The target was a phage tail assembly chaperone from Nitrosomonas eutropha: MLISIESLKTQGGFSDKPVKRTITWRQSDEEFTGDVYVRPLSYASAVADLRSINDDLDPVASRIASSITDEQGKPIFTVQDITGEADPDRGALNGSLTIALLNVIAEVNGLGKQQS

The starting design was a 69-residue minibinder: SEALYLMISMMEQAYNSGNPDAVEKAFKSLRRFADRYKDDDDPQIIELRKEFEEYGPEALREIKERLAQ

Predicted complex (target, then binder):
């Protein structure tokens, strides 16, 4: 096999390719299951996280907004969606869902696998 | 939990920026996140908040010691 951008995309040679994960969360005593795509942490994601920290914003919401995407890698949450600022009547993202998202982001980035 | 580990990793990223104030800002922001759900009775939320309270300050102290080197 020749190494190329295309073969690395197919073989998983790039670290920022979205990875499909199934998550489970609870709301009002009901259990829900859904699929999300998770972008591995990249330099751009790290810069966004640092900016959020330096501006005294919500770095957890920033990490979720930058890491959780659709199949094409387009973010599906804004920071305001997660904090509840986008819609006062809707409120912040469900706590159980938020933890499920953080867990899968950590998993994809190898934080539980001792990967650096 | 893995969520705690991710939160701790955010303080590590702040350390790597070289700005000593960034680590404490990261800690305060993580605490604010945890406090957002202080009234949530979900067991996973309660456990995460307990874990952060137990391990977060020690992680901050450890990182600040590295900054002093």
């Amino acid at each position: 096999m020749l190494i190329s951008i295309e073969s690395l995309k197919t073989q998983g040679g790039f670290s920022d390719k979205p990875v499909k994960r199934t998550i489970t969360w609870r709301q009002s005593d009901e259990e829900f299951t859904g699929d999300v795509y998770v972008r591995p942490l990249s330099y751009a994601s790290a810069v966004a996280d640092l900016r959020s920290i330096n501006d005294d914003l919500d770095p957890v919401a920033s990490r979720i907004a930058s890491s959780i995407t659709d199949e094409q890698g387009k973010p599906i949450f804004t920071v305001q969606d997660i904090t509840g600022e986008a819609d006062p009547d809707r409120g912040a993202l469900n706590g159980s869902l938020t933890i499920a998202l953080l867990n899968v982001i950590a998993e994809v980035n190898g934080l539980g696998k001792q990967q650096s | 939990s893995e969520a705690l580990y991710l939160m701790i990793s955010m303080m590590e990223q702040a350390y790597n920026s070289g700005n000593p104030d960034a680590v404490e800002k990261a800690f305060k922001s993580l605490r604010r996140f945890a406090d957002r759900y202080k009234d949530d009775d979900d067991p996973q939320i309660i456990e995460l908040r307990k874990e952060f309270e137990e391990y977060g300050p020690e992680a901050l102290r450890e990182i600040k010691e590295r900054l002093a080197q």

The site was largely helical. On the target, Leu50, Ile53, Pro59, Val60, Ile99 and Leu102 offered nonpolar surface, with Asp49, Asp56, Asp58 and Arg63 supplying charge. The binder met it with three helices.

All structures and outcomes here came from computer prediction, and nothing was measured at the bench. Each mutant was built on the best design so far, the reference, and compared with it.

## Mutant 1

The first mutant combined Tyr5 to Gln, Leu6 to Met, Phe33 to Met and Arg36 to Ile. Tyr5 had grazed the target's Leu111, Leu6 and Phe33 had both packed against its Leu102, and Arg36 had formed a salt bridge with its Asp58.

The modelled interface deteriorated sharply, leaving no reliable placement for the binder. Disturbing packing and a charge pair together may have been too much, but no single change could be blamed.

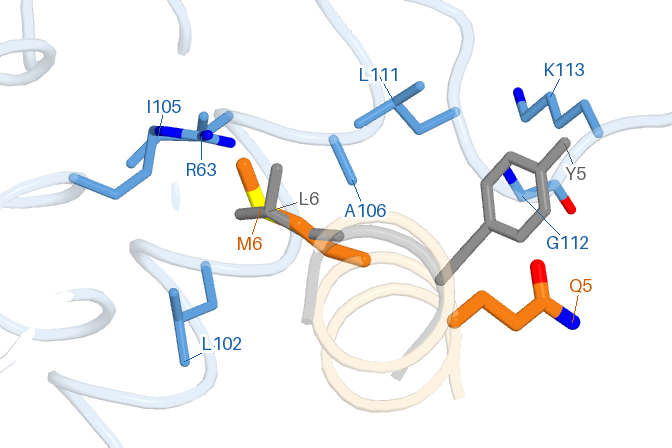
Leu6 to Met and Tyr5 to Gln near the target's Arg63, Leu102 and Leu111, with old side chains gray, new ones orange and target residues blue. Throughout, dashed lines are the polar contacts of just the one model drawn; a bond that most other predictions lack is treated as absent in the text.

## Mutant 2

In helix 3, Ile45, which rested on the target's Gly95 and Ile99, was changed to Val.

Predicted affinity increased, and this became the reference. Valine kept both partners, while the binder's Lys25 gained packing on the target's Asn54. The shorter side chain may have let the binder settle differently, though the local contacts offered no explanation.

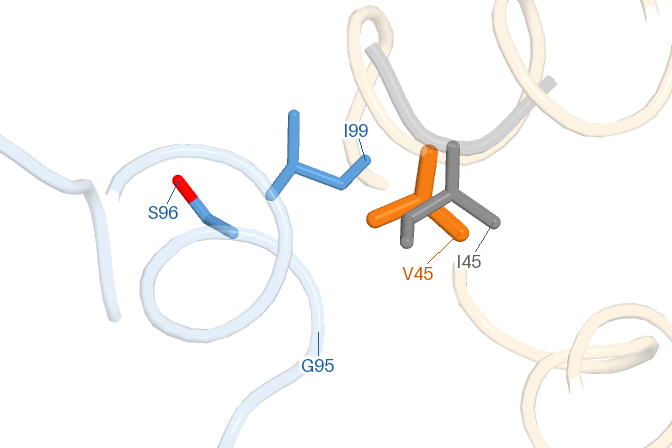
Ile45 to Val beside the target's Gly95, Ser96 and Ile99.

## Mutant 3

Next came Met10 to Leu and Gln69 to Ser. Met10, in helix 1, had lain against the target's Pro59, Val60 and Arg63; the terminal Gln69 had no lasting partner.

The prediction hardly moved, so neither change was kept. Leucine held the target's Pro59 and Val60 and traded Arg63 for Asp49, suggesting that either nonpolar side chain could fill this space.

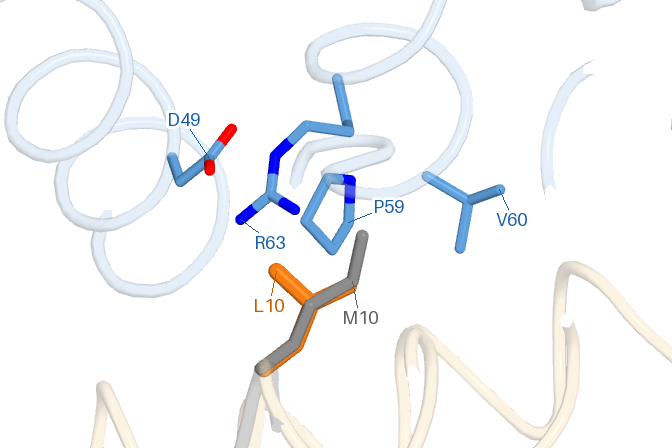
Met10 to Leu among the target's Asp49, Pro59, Val60 and Arg63.

## Mutant 4

Phe33 to Ile altered a helix 2 residue that spanned the target's Val60, Thr98 and Leu102.

This mutant came out behind. Of those partners, isoleucine reached only Val60, and the binder's hydrogen bonds to the target's Asn54 also disappeared. The broad aromatic ring was probably needed to cover the patch.

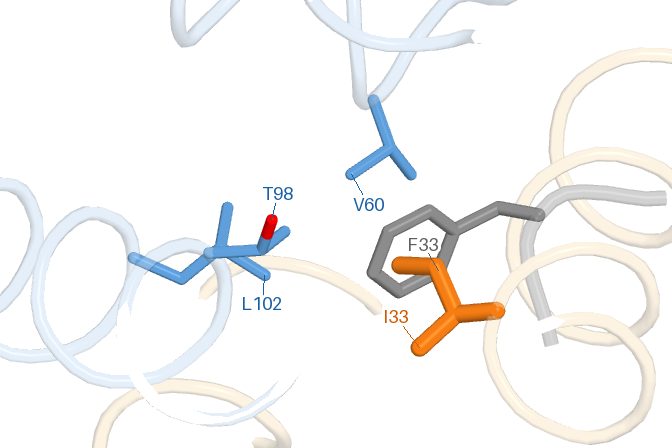
Phe33 to Ile facing the target's Val60, Thr98 and Leu102.

## Mutant 5

Tyr5 to Gly was paired with Lys25 to Pro. The tyrosine had packed on the target's Gly112, and the lysine had hydrogen-bonded to the backbone of its Asn54.

Predicted affinity decreased. Both replacements merely brushed the target, and the binder's Ser29 lost its hydrogen bond to the backbone of the target's Leu57. Glycine and proline both tend to destabilize helices, so either could have contributed.

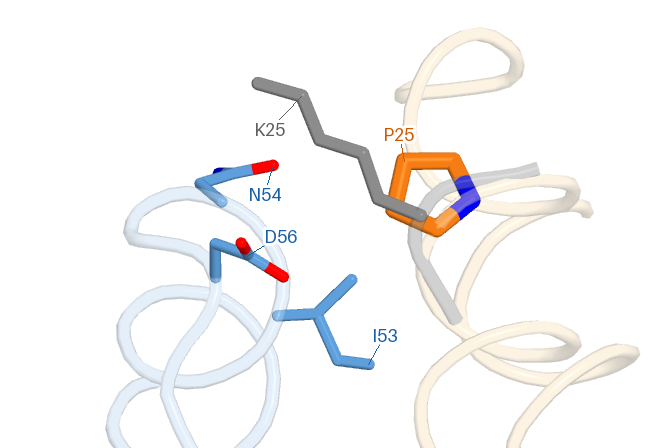
Lys25 to Pro near the target's Ile53, Asn54 and Asp56.

## Mutant 6

Tyr5 to Asp, on its own, replaced the ring lying against the target's Gly112.

The modelled interface was essentially unchanged, and the reference stayed. Aspartate only skimmed the target's Leu111 and Gly112, so the ring's packing apparently mattered little.

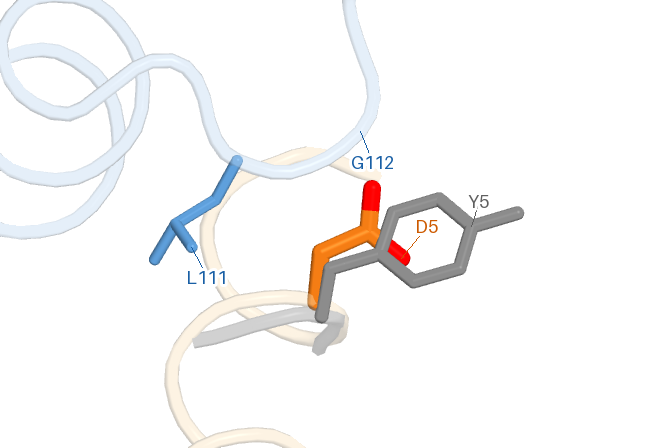
Tyr5 to Asp next to the target's Leu111 and Gly112.

## Mutant 7

This mutant carried Ala14 to Ser, Arg36 to Phe, Asp42 to Ser and Gln44 to Lys. Ala14 had touched the target's Ile53, and Arg36 its Asp58, Thr83 and Ala92. Asp42 had been marginal, while Gln44 had hydrogen-bonded to the target's Ser96.

It fell far behind in the prediction, with no dependable binding arrangement. Phenylalanine cannot replace arginine's salt bridge, a plausible cost, although the other changes clouded the cause.

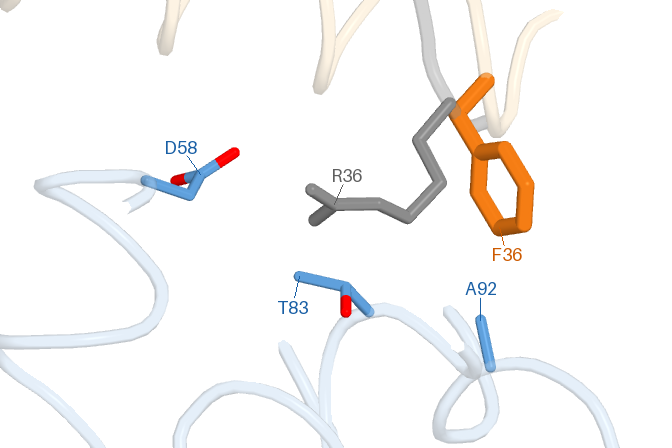
Arg36 to Phe by the target's Asp58, Thr83 and Ala92.

## Mutant 8

Here the changes were Ser9 to Ala, Lys25 to Leu, Arg32 to Thr and Asp40 to Asn. Ser9 and Asp40 had made only glancing contact, whereas Lys25 and Arg32 had hydrogen-bonded to the target's backbone at Asn54 and Leu57, respectively.

Predicted affinity dropped steeply. Leu25 packed on the target's Ile53, Thr32 lost steady contact, and the binder's Ser17 and Ala26 came away from the target's Leu50 and Ile53. Long, positive side chains probably suited this acidic stretch better.

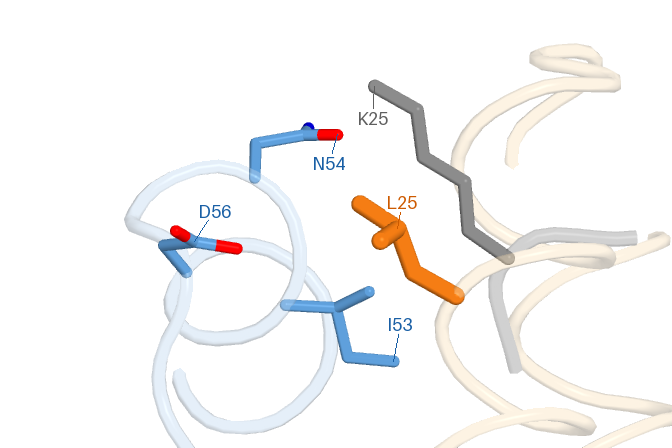
Lys25 to Leu near the target's Ile53, Asn54 and Asp56.

## Mutant 9

Ala14 to Glu, Lys25 to Gly, Leu30 to Lys and Val45 to Phe came together. In that order, the old residues had met the target at Ile53, at Asn54, lightly at Val60, and at Gly95 and Ile99.

The modelled interface deteriorated severely, and no trustworthy complex emerged. Charges beside nonpolar surface, a lost hydrogen bond and crowding at position 45 were all possible causes.

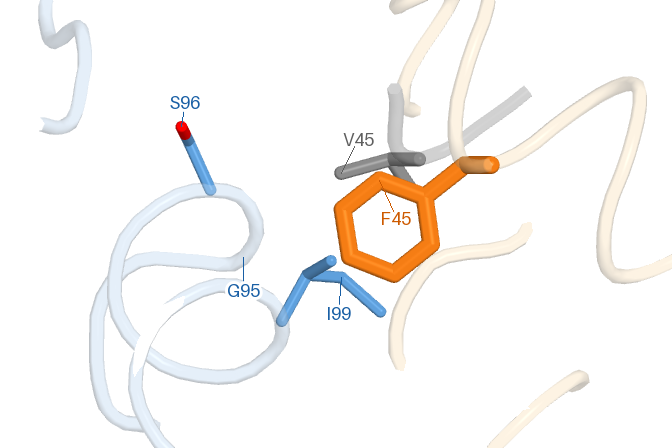
Val45 to Phe against the target's Gly95, Ser96 and Ile99.

## Mutant 10

Leu6 to Pro changed a helix 1 residue nestled among the target's Arg63, Leu102, Ile105 and Leu111.

The reference stayed ahead in the prediction. Proline retained only Leu102, and the binder's Ala3 lost its own contact with that target residue. Beyond its short reach, proline lacks a backbone amide hydrogen and may have distorted the helix.

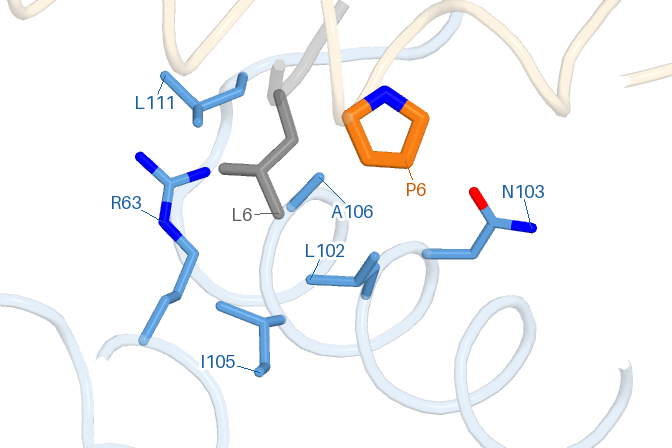
Leu6 to Pro among the target's Arg63, Leu102, Ile105 and Leu111.

## Mutant 11

Ala14 to Leu accompanied Asn19 to Glu. Ala14 had packed on the target's Ile53, and Asn19, in a loop, had hydrogen-bonded to its Asn54.

Predicted affinity declined. Leu14 added the target's Leu50, and Glu19 formed a salt bridge with its Arg51, but the binder's Met10, Ser17 and Lys25 each lost an interaction. The new contacts seemed to come at the expense of the surrounding fit.

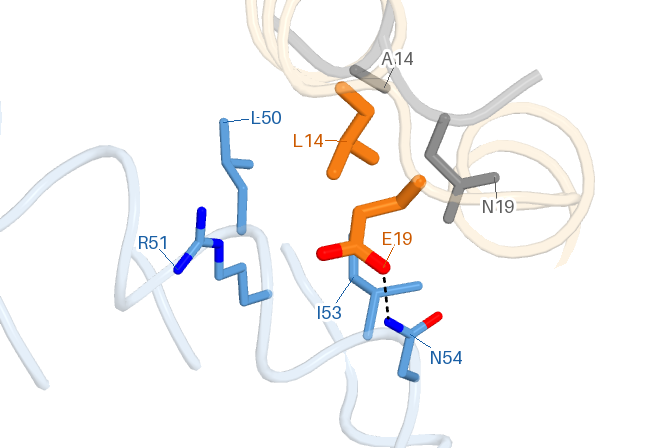
Ala14 to Leu and Asn19 to Glu near the target's Leu50, Arg51, Ile53 and Asn54.

## Mutant 12

Gln13 to Leu replaced a helix 1 side chain that hydrogen-bonded to the target's Arg63 and Ala46 backbone and leaned on its Leu50.

The two designs came out level in the prediction, and the change was dropped. Leucine packed on the target's Ala46, Asp49 and Leu50, perhaps making up for the missing hydrogen bonds.

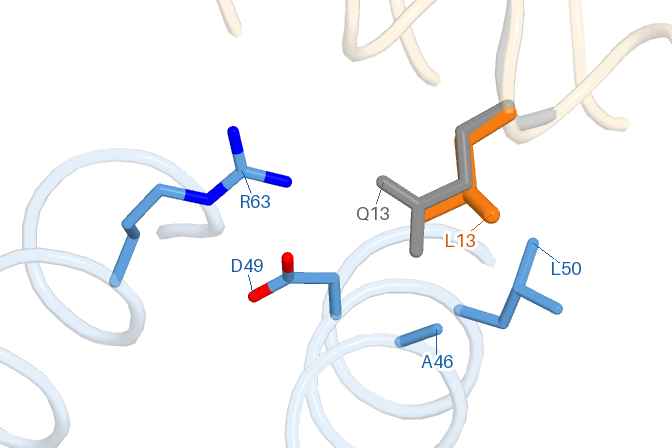
Gln13 to Leu among the target's Ala46, Asp49, Leu50 and Arg63.

## Mutant 13

Glu2 to Ile joined Tyr5 to Asn, Phe33 to Ile and Arg36 to Gln. Glu2 had touched the target's Asn103 and its like-charged Glu107. Tyr5 had rested on the target's Gly112, Phe33 on its Val60 patch, and Arg36 had paired with its Asp58.

This mutant finished far behind, without a credible modelled complex. Phe33 to Ile had already hurt alone, and removing the nearby salt bridge may have compounded the damage.

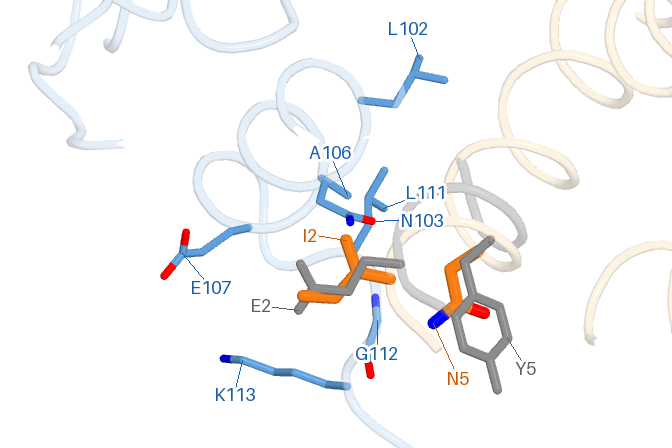
Glu2 to Ile and Tyr5 to Asn near the target's Asn103, Glu107, Leu111 and Gly112.

## Mutant 14

Glu2 to Ile returned with Leu6 to Val, Ala22 to Met and Gln44 to Gly. Glu2 had sat near the target's Glu107, and Leu6 in the patch around its Leu102. Ala22 had scarcely reached the target's Ile53 and Asn54, and Gln44 had bonded to its Ser96.

The modelled interface improved, and all four changes entered the reference. Met22 packed on the target's Leu50, Ile53 and Asn54, Ile2 kept its Asn103, and the binder's Lys25 gained a salt bridge to its Asp56. Val6 and Gly44 touched only lightly. Added packing and relief of charge repulsion plausibly outweighed those losses, though no change was isolated.

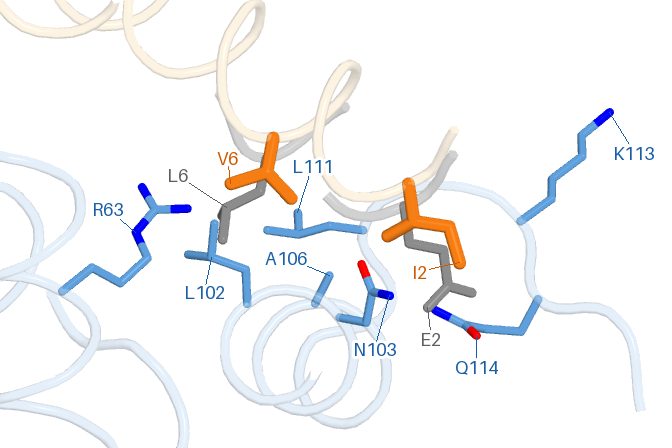
Glu2 to Ile and Leu6 to Val near the target's Arg63, Leu102, Asn103 and Ala106.

## Mutant 15

Tyr5 to Glu was combined with Leu48 to Val. Tyr5 now lay on the target's Leu111 and Gly112, and Leu48, in helix 3, on its Ile99.

Predicted affinity went down. Val48 still reached the target's Ile99, but Glu5 had no stable partner, and the binder's Lys25 lost its salt bridge. Since aspartate had earlier been tolerated at position 5, the acidic side chain was not clearly responsible.

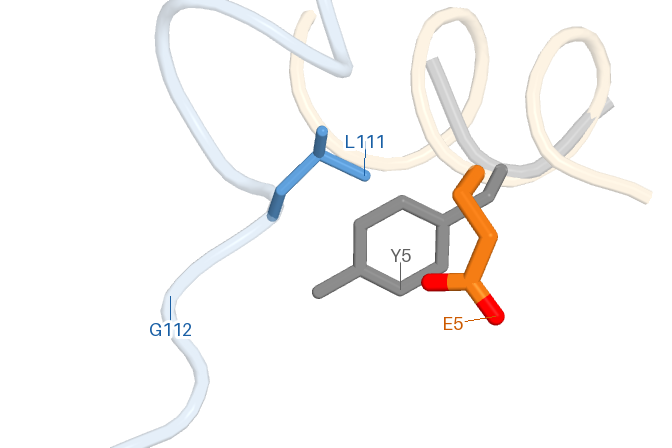
Tyr5 to Glu beside the target's Leu111 and Gly112.

## Mutant 16

Ser9 to Asp came with Met10 to Leu. Ser9 had just grazed the target's Arg63, while Met10 had packed on its Pro59, Val60 and Arg63.

The pair came out ahead in the prediction and was carried forward. Asp9 formed a salt bridge with the target's Arg63 and touched its Leu111; Leu10 kept methionine's partners and added its Asp49. The binder's Ser1 and Ile2 also gained hydrogen bonds to the target's Asn103. Leu10 had brought no gain in mutant 3, which pointed toward the charge pair, although the background differed.

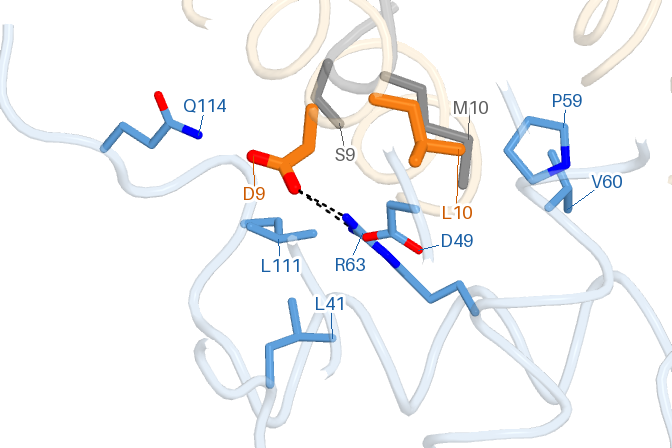
Met10 to Leu and Ser9 to Asp by the target's Asp49, Pro59, Val60 and Arg63.

## Mutant 17

This mutant made Tyr5 to His, Leu10 to Gln, Gln13 to Asn and Leu30 to Met. Tyr5 had covered the target's Leu111 and Gly112, and Leu10 its Asp49, Pro59, Val60 and Arg63. Gln13 had touched its Ala46, and Leu30 had skimmed its Val60.

The modelled interface deteriorated. His5 and Met30 kept the old contacts, and Gln10 and Asn13 hydrogen-bonded to the target's Asp49. However, Gln10 lost Val60, and the binder's Asp9 now sat near that acidic Asp49. Burying a polar group and bringing like charges together may have outweighed the new bonds.

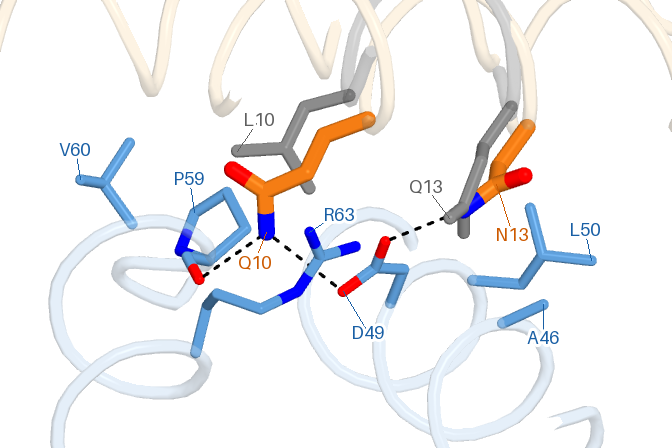
Leu10 to Gln and Gln13 to Asn near the target's Ala46, Asp49, Pro59 and Val60.

## The resulting design

The best design was mutant 16: SIALYVMIDLMEQAYNSGNPDMVEKAFKSLRRFADRYKDDDDPGVIELRKEFEEYGPEALREIKERLAQ

It carried Glu2 to Ile, Leu6 to Val, Ser9 to Asp, Met10 to Leu, Ala22 to Met, Gln44 to Gly and Ile45 to Val. Its interface was confidently modelled, and it stood far ahead of the start in the prediction.

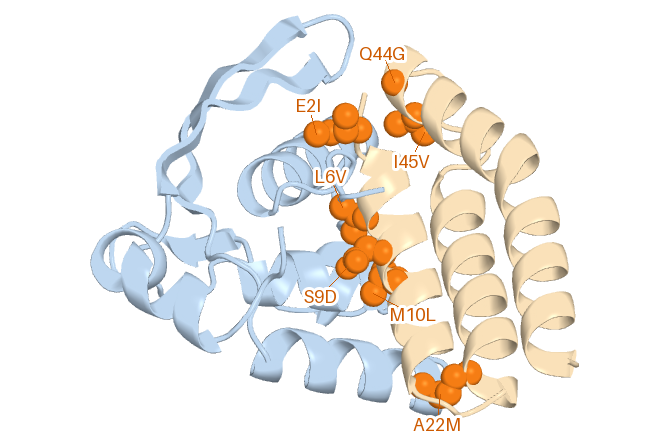
The whole final complex, with the target pale blue, the binder pale orange and side chains that differ from the start as orange spheres.

The predictions favored a nonpolar center on the binder: phenylalanine at 33 over the target's Val60, Thr98 and Leu102, leucine or methionine at 10 against its Pro59 and Val60, and valine at 45 by its Gly95. Isoleucine at 2, beside the target's Glu107, and methionine at 22, over its Leu50 and Ile53, were favored as part of a group.

Around that center, the predictions favored complementary polar groups: aspartate at 9 for the target's Arg63, arginine at 36 for its Asp58, and long basic residues at 25 and 32 for its backbone from Asn54 to Leu57, all on evidence from combined changes. Positions 5 and 13 each tolerated a very different side chain. The things to avoid were proline at 6, a smaller branched residue at 33 and, less certainly, a polar residue at 10 or the loss of those basic side chains.